Biochemist: A methionine sits among aromatic side chains at this site on the target, a nuclear transport factor 2 family protein from Alphaproteobacteria.

The target sequence is: MTAFAEIETLMQAYIENLHDGDISKTDQMFLPECDLCCANDDGSYIHMTLEKYKEVIGGRESPKSKGYPVYGHTISIDQSGPNTAFVKIDCAVQPRYFIDYLSLVRTGEGWKIAAKVYYVQRTED

The starting nanobody is: QLQLVESGGGLVQAGGSMRLSCAASRNISNYITGWHRQAPGKQRELVAKIFDKYATYADSVKGRFTISRDNTKNTVYLQMNSLKVEDTAVYYCAAERVLYADEYWGQGTQVTVSS

Predicted complex (target, then binder):
């Protein structure tokens, strides 16, 4: 499997897990040192460790349990060398829709998410 | 679900101070919490928000207002100093769950600053 094919496989699993909200799959896809952040249009700033992110997703019903469809696709993959990539994704934790910027590294355990910066596009209902 | 109850509003002279409190019915550590205000005839506007150790303020209140949160009491505070007549408004406590669209509002508390 090519590096792009491996990354696309990870990104599909990522998109599906935004839908599922499965913490064990989150642990498999993310480096434990991963940080997540967002600067909203109103200037508010959110920073989460991976552990805080897992608390947030574990404390609410998943989009799957609410009957939403799986939503998302990879917009772009930018790879430098064999072990470093940057990915832009259109995705959702419905009713919220996001643009996610993911920094990826390839380890002995495969490709992992090392950092996430996200943008809240819209909320639909 | 999450209930928010404001207290501490009232009448104060310009140049005075006032502290608003917002008691939450459950743990708010996964919420962005804050204060909005609405003056008569105006749109509701953000005053301050806090998540974890990061606070954000409207330009009109920077340096005069301080938002804080007490994790042991599930309470959000707004310390308002150097109050001006234009700070007169109904102040609403709000909480929004991080990543999710769950949003909760208090009933509001009137702050009136007299000259």
């Amino acid at each position: 499997m090519t590096a792009f094919a491996e990354i696309e496989t990870l990104m599909q699993a990522y998109i599906e897990n935004l839908h599922d909200g499965d913490i064990s799959k989150t642990d498999q896809m993310f480096l434990p040192e991963c940080d997540l952040c967002c600067a909203n249009d109103d200037g508010s700033y959110i920073h989460m460790t991976l552990e805080k992110y897992k608390e947030v997703i574990g404390g609410r019903e998943s989009p799957k349990s609410k009957g939403y469809p799986v939503y998302g696709h990879t917009i772009s993959i930018d790879q430098s060398g064999p072990n470093t990539a940057f990915v832009k994704i259109d995705c959702a934790v419905q009713p919220r829709y996001f643009i996610d910027y993911l920094s990826l590294v390839r380890t002995g355990e495969g490709w992992k998410i090392a950092a996430k910066v996200y943008y809240v596009q819209r909320t639909e209902d | 679900q999450l209930q928010l109850v404001e207290s501490g509003g009232g009448l104060v002279q310009a140049g005075g101070s006032m502290r608003l409190s917002c008691a939450a019915s459950r743990n708010i550590s996964n919420y962005i919490t804050g204060w909005h205000r609405q003056a008569p005839g105006k749109q509701r506007e953000l005053v301050a928000k806090i998540f974890d150790k990061y606070a954000t303020y409207a330009d009109s209140v920077k340096g005069r207002f301080t938002i804080s949160r007490d994790n042991t009491k599930n309470t959000v505070y707004l310390q308002m100093n150097s109050l001006k007549v234009e700070d007169t408004a109904v102040y609403y406590c709000a909480a929004e769950r991080v990543l999710y669209a769950d949003e909760y509002w208090g009933q509001g508390t009137q702050v009136t600053v007299s000259s």

How is each replacement judged?

Structural biologist: Structures and outcomes are all computed from models of the complex, not measured. Numbering runs sequentially along each chain, with no antibody scheme, so that methionine is target M48.

Biochemist: In the binder's CDR3, L99 rests against target M48, Y53, V56, F98 and Y118. What does L99Y do?

Structural biologist: It ranks about level with the start, which remains the working design. Tyrosine leaves target M48 and V56 but reaches V93 and hydrogen bonds to K116, so gains may offset losses.

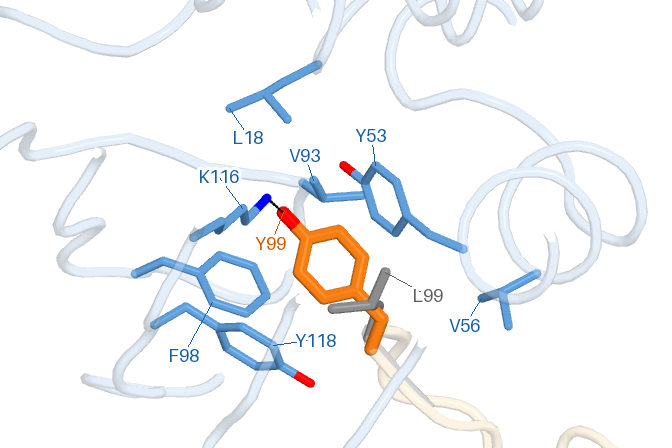
L99Y near target Y53, V93 and K116, with the old side chain gray, the new one orange and target residues blue. Only one of the repeated predictions is pictured each time, with dashes for its possible hydrogen bonds; the description keeps to bonds found in a majority of the models.

Biochemist: Binder Y100 touches target V56, R60 and V93, and its backbone hydrogen bonds to R96. What about Y100L?

Structural biologist: Predicted binding is about the same, so Y100 stays. Leucine keeps the backbone bond and the target R60 contact, though binder R97 loses its own contact with R60. The ring seems dispensable here.

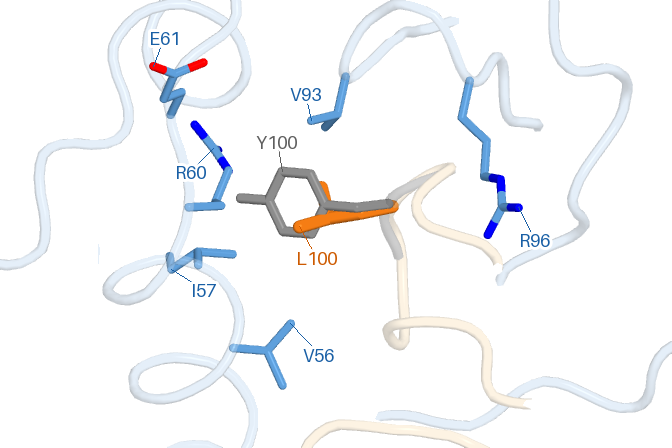
Y100L beside target V56, R60, V93 and R96.

Biochemist: In CDR1, I32 leans on target I46. How does I32S fare?

Structural biologist: It is far less likely to bind, by the model. The mutant cannot be placed reliably, so its contacts are unknown, but small, polar serine may leave that hydrophobic side chain uncovered.

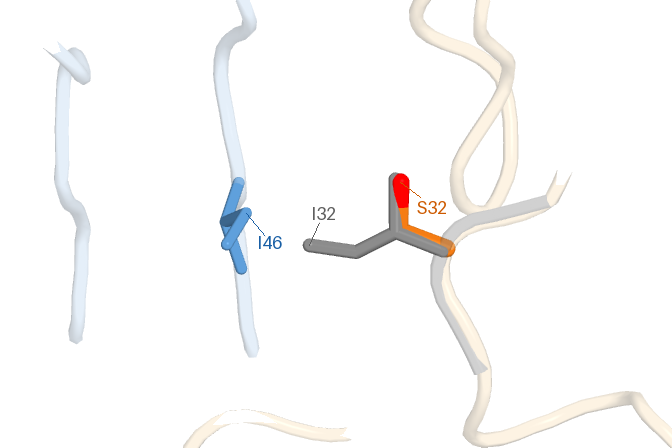
I32S near target I46, with the mutant laid onto the earlier design's pose.

Biochemist: F51 in CDR2 lies against target I46, M48 and K52. And F51W?

Structural biologist: That mutant is predicted to bind far better and becomes the working design. Tryptophan still touches target I46 and K52 and adds a hydrogen bond to the H47 backbone. Binder L46 also meets target D42, and binder K49 meets target S44. The indole probably helps by combining a broad nonpolar face with a donor that phenylalanine lacks.

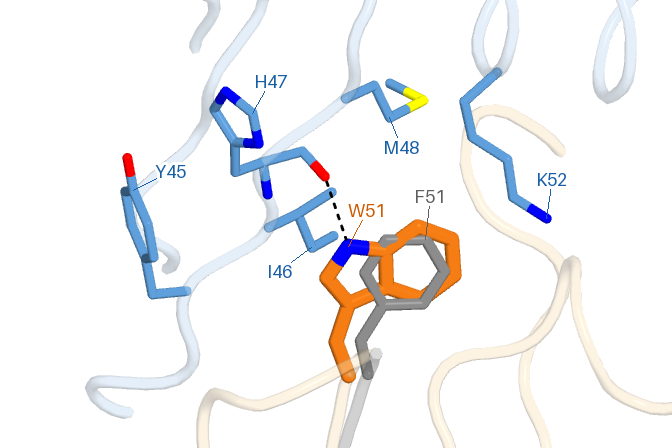
F51W beside target I46, H47, M48 and K52.

Biochemist: Binder L99 now contacts target M48, Y53, V56 and Y118. What happens with L99G?

Structural biologist: It ranks far lower. Glycine only grazes target V93, R96 and F98, while binder R97 and Y100 lose their contacts with target V56. Removing the side chain probably empties a pocket and loosens the loop.

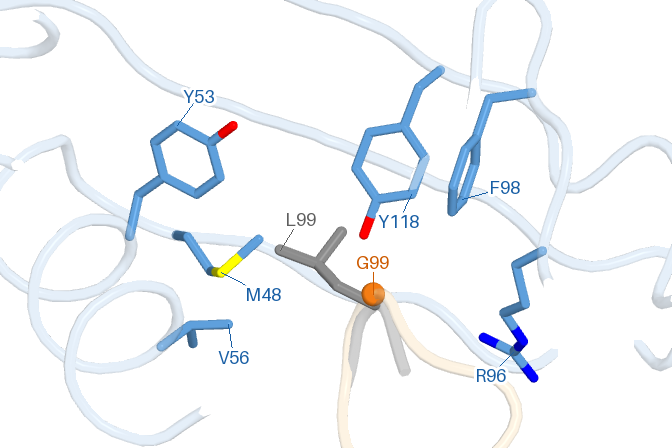
L99G among target M48, Y53, V56 and Y118.

Biochemist: And L99F, replacing the same leucine?

Structural biologist: It is predicted to bind worse. Phenylalanine keeps leucine's partners and adds target F98, so the contacts don't explain the drop. The rigid ring may fit less comfortably.

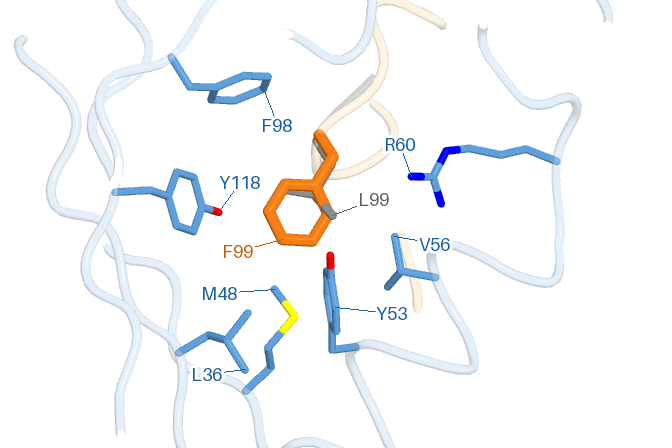
L99F among target M48, Y53, F98 and Y118.

Biochemist: T56 in CDR2 sits against target G43 and S44, hydrogen bonding to the G43 backbone. What does T56L give?

Structural biologist: A mutant that ranks far lower, with no dependable placement on the target. Leucine's side chain cannot hydrogen bond, and it may be too bulky so near the target's backbone.

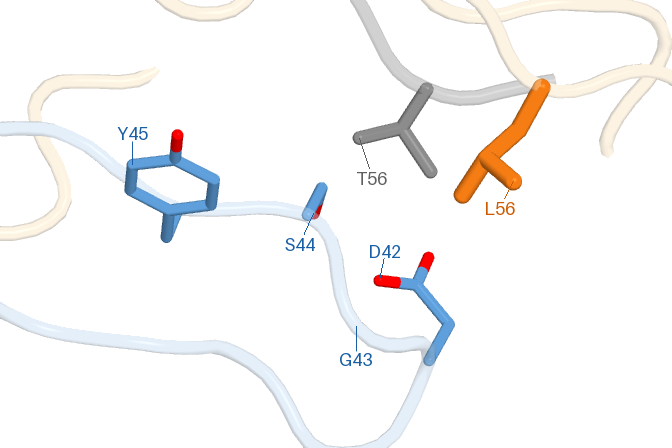
T56L near target D42, G43 and S44.

Biochemist: V98 in CDR3 touches target I46 and M48. How about V98M?

Structural biologist: By the model, it is far less likely to bind. The new methionine touches target I46 and V56 but not M48, and binder K49 loses target S44. A longer chain may not fit where compact valine does.

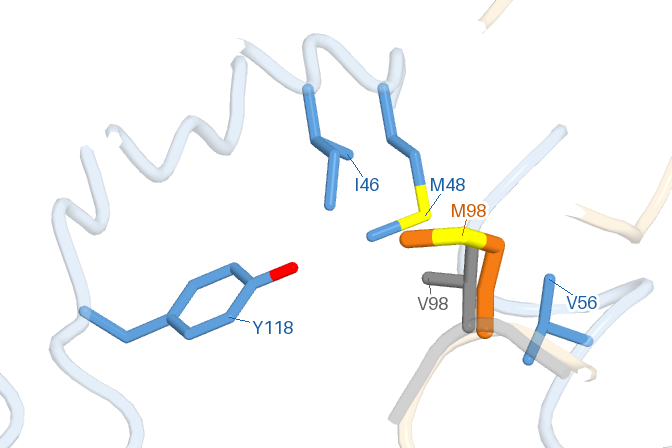
V98M beside target I46, M48 and V56.

Biochemist: What does L99Q do, where the binder's leucine meets target M48, Y53, V56 and Y118?

Structural biologist: It ranks lower. Glutamine stays against target Y53 and V56 and hydrogen bonds to Y118, but loses M48. The bond apparently doesn't repay the cost of burying an amide and giving up nonpolar contact.

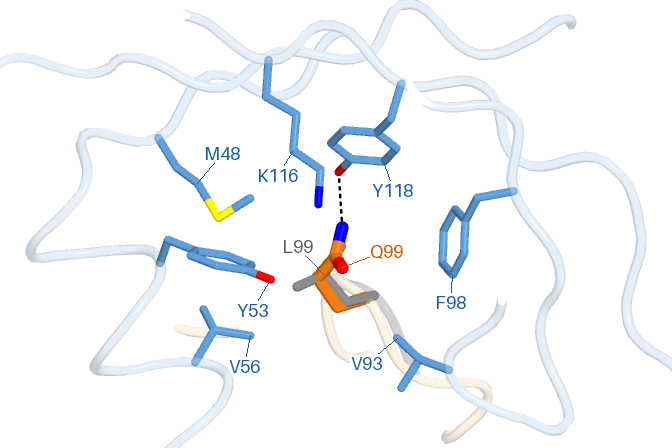
L99Q among target M48, Y53, V56 and Y118.

Biochemist: S29 in CDR1 hydrogen bonds through its backbone to target K52. What about S29W?

Structural biologist: The prediction is for worse binding. The backbone bond persists and the ring finds no new partner, while binder R97 loses its bond to the target V56 backbone. The cost may therefore be indirect.

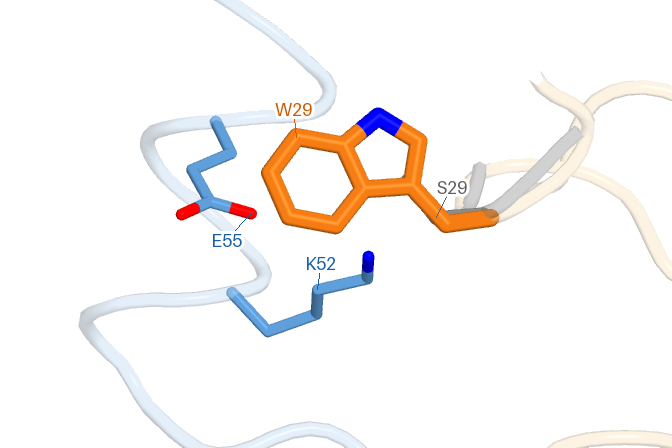
S29W near target K52 and E55.

Biochemist: A101 in CDR3 rests on target P95. How does A101I compare?

Structural biologist: It ranks below the working design. Isoleucine keeps target P95 and also reaches T123, so the contacts offer no clear reason.

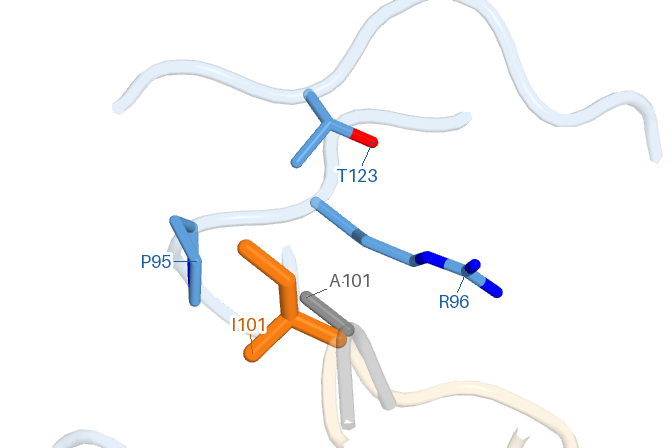
A101I beside target P95 and T123.

Biochemist: Y54 in CDR2 lies against target Y45 and H47. What comes of Y54I?

Structural biologist: It is less likely to bind, by the model. Isoleucine retains target Y45 but loses H47, and binder R97 loses its bond to target V56. Spanning both strand residues probably takes the ring's reach.

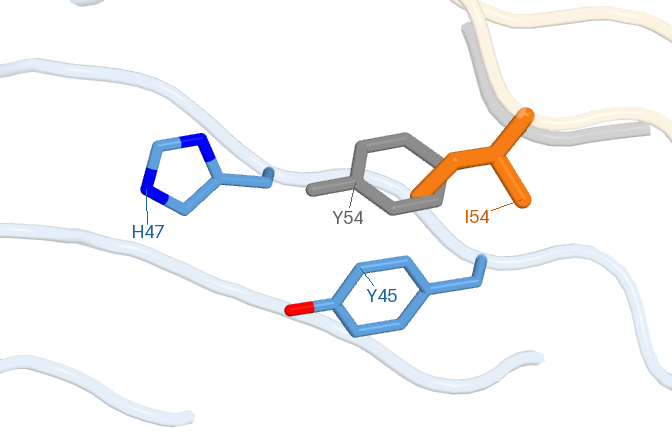
Y54I beside target Y45 and H47.

Biochemist: And T56N, where the binder's threonine bonds to the target G43 backbone and touches S44?

Structural biologist: It ranks about the same, so T56 stays. Asparagine remains against target G43 and S44 but bonds to the D42 backbone instead, and binder K49 gains packing against target D42. Set beside T56L, this suggests the position needs a small polar group that can bond to backbone.

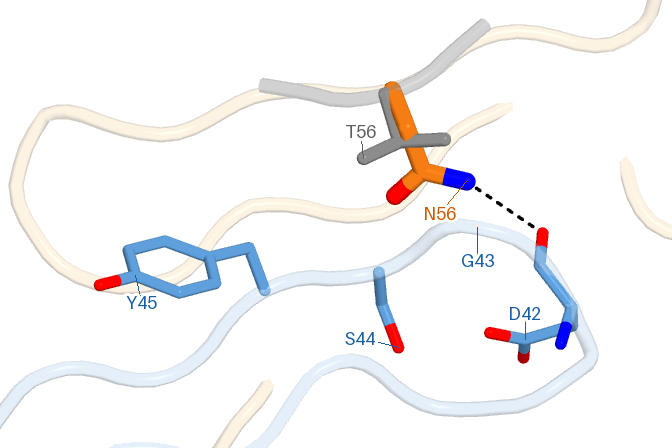
T56N near target D42, G43 and S44.

Biochemist: What about Y54V, at the binder tyrosine spanning target Y45 and H47?

Structural biologist: It is predicted to bind worse. Like isoleucine, valine reaches only target Y45, supporting the idea that the H47 contact matters.

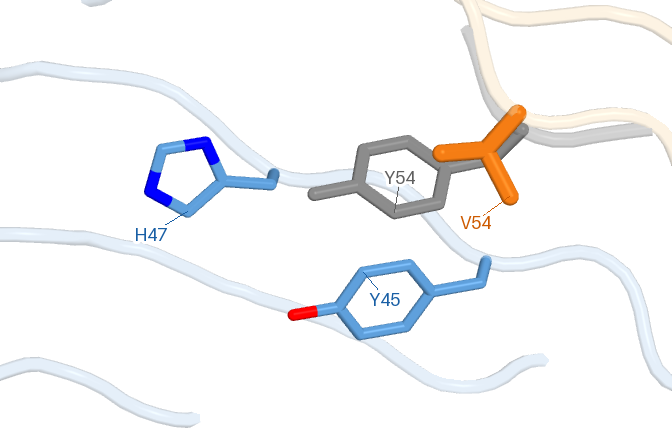
Y54V beside target Y45 and H47.

Biochemist: Binder W51 touches target I46 and K52 and bonds to the H47 backbone. What does W51D do?

Structural biologist: It ranks far lower, and the model settles on no trustworthy arrangement. Although target K52 offers an opposite charge, aspartate has neither the indole's surface nor its donor, which probably accounts for the drop.

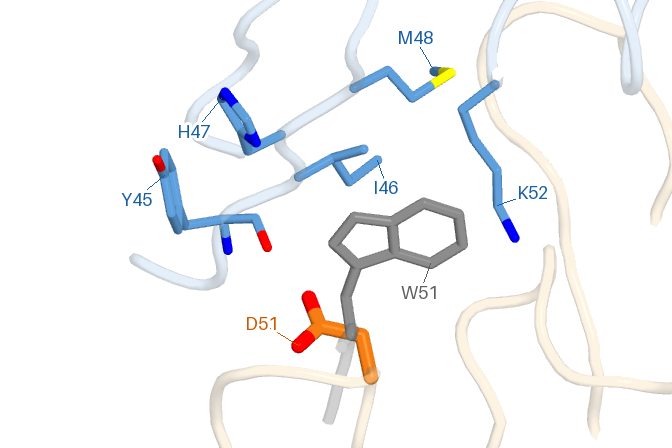
W51D near target I46, H47 and K52.

Biochemist: R97 in CDR3 hydrogen bonds to the backbone of target V56 and G59, and lies against the similarly charged R60. What about R97Y?

Structural biologist: It is far more likely to bind, by the model, and joins F51W in the working design. Tyrosine keeps the bond to target V56 and fits against V56, G59 and R60. Binder Y31 gains a hydrogen bond to target R60, and binder V98 touches target V56. Better packing and relief of charge repulsion may both contribute.

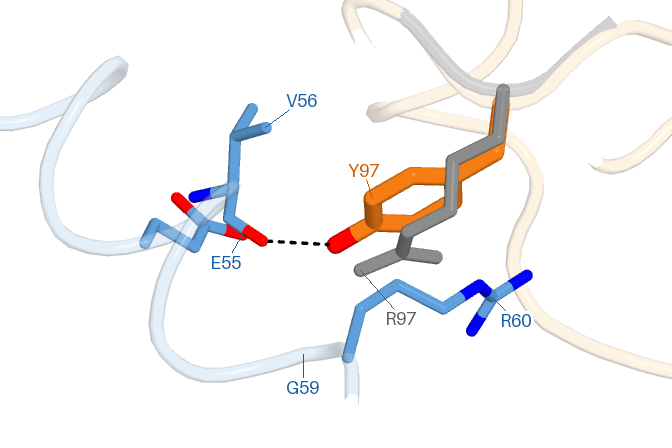
R97Y beside target V56, G59 and R60.

Biochemist: With that tyrosine against target V56, G59 and R60, how does Y97E fare?

Structural biologist: It is predicted to bind far worse. Glutamate forms a salt bridge with target R60 and a bond from its backbone to target R96, but the ring's packing is gone. Binder N30, Y31 and L99 also lose target E55, R60 and F98, respectively. Opposite charge seems a poor substitute for that packing.

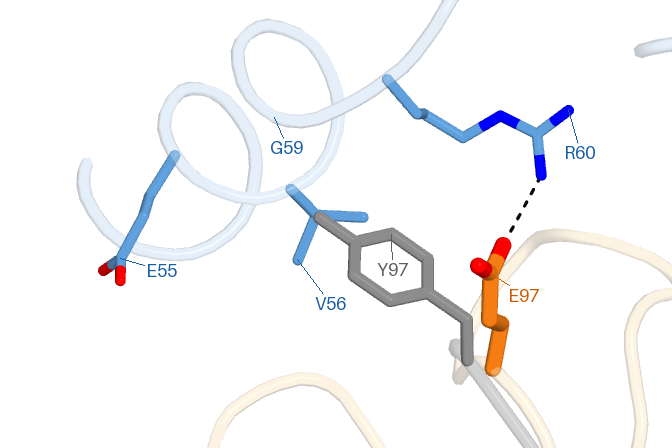
Y97E near target E55, V56, G59 and R60.

Biochemist: Binder V98 now meets target I46, M48 and V56. And V98F?

Structural biologist: That mutant ranks far lower. Phenylalanine keeps target I46 and V56 but loses M48, as methionine does, which again suggests a tight space.

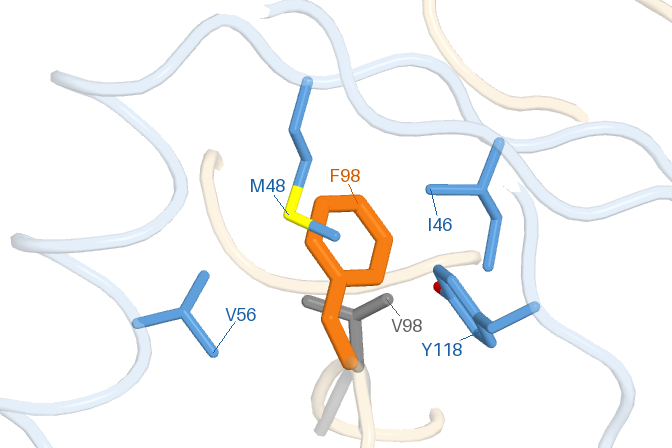
V98F beside target I46, M48 and V56.

Biochemist: Binder L99 here touches target M48, Y53, V56, F98 and Y118. What does L99R do?

Structural biologist: It is about as likely to bind, by the model, so leucine stays. Arginine keeps all those partners except target V56, while approaching the positive charge of target K116. Its long, flexible stem may stand in for leucine.

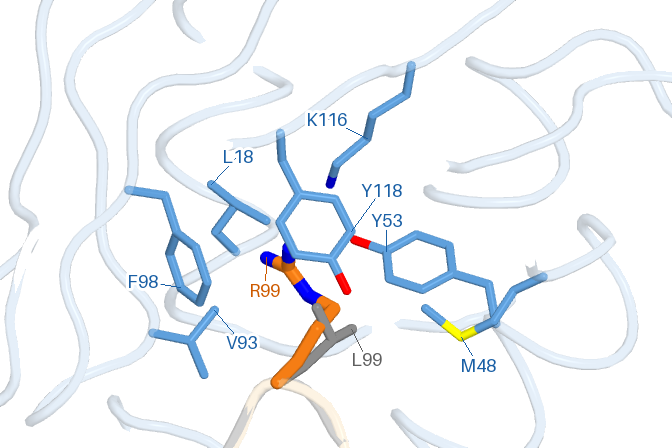
L99R among target M48, Y53, F98, K116 and Y118.

Biochemist: Which design comes out best overall?

Structural biologist: F51W/R97Y, which ranks far higher than the start and has a confidently predicted interface.

Its sequence is: QLQLVESGGGLVQAGGSMRLSCAASRNISNYITGWHRQAPGKQRELVAKIWDKYATYADSVKGRFTISRDNTKNTVYLQMNSLKVEDTAVYYCAAEYVLYADEYWGQGTQVTVSS

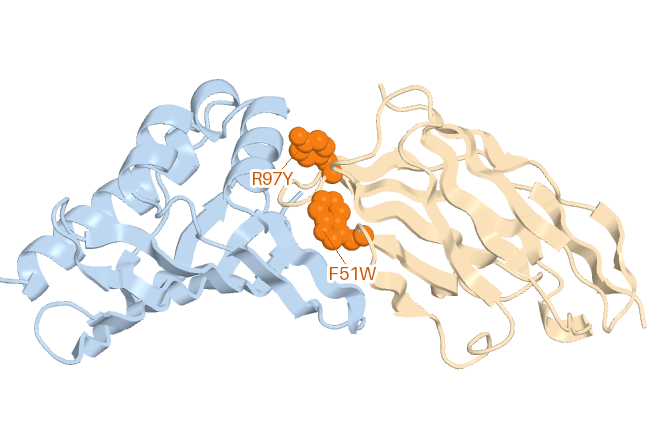
The whole final complex, with the target pale blue, the binder pale orange and the F51W/R97Y side chains as orange spheres.

Biochemist: So what does this target want from a binder?

Structural biologist: Along the target strand from G43 to M48, the predictions favor a binder with tryptophan at 51 for packing and a backbone bond, tyrosine at 54 for reach, hydrophobic isoleucine at 32, and a small hydrogen bonding residue at 56.

In CDR3, they favor tyrosine at 97 against target V56, G59 and R60, and compact valine at 98 against target M48. Leucine at 99 suits the aromatic pocket. Tyrosine and arginine are tolerated there in the designs that carry them, whereas glycine, phenylalanine and glutamine rank lower. Binder position 100 accepts leucine as well as tyrosine.

The predictions argue against acidic replacements at binder 51 and 97, serine at 32, leucine at 56, branched aliphatic residues at 54, and extra bulk at 29, 98 or 101.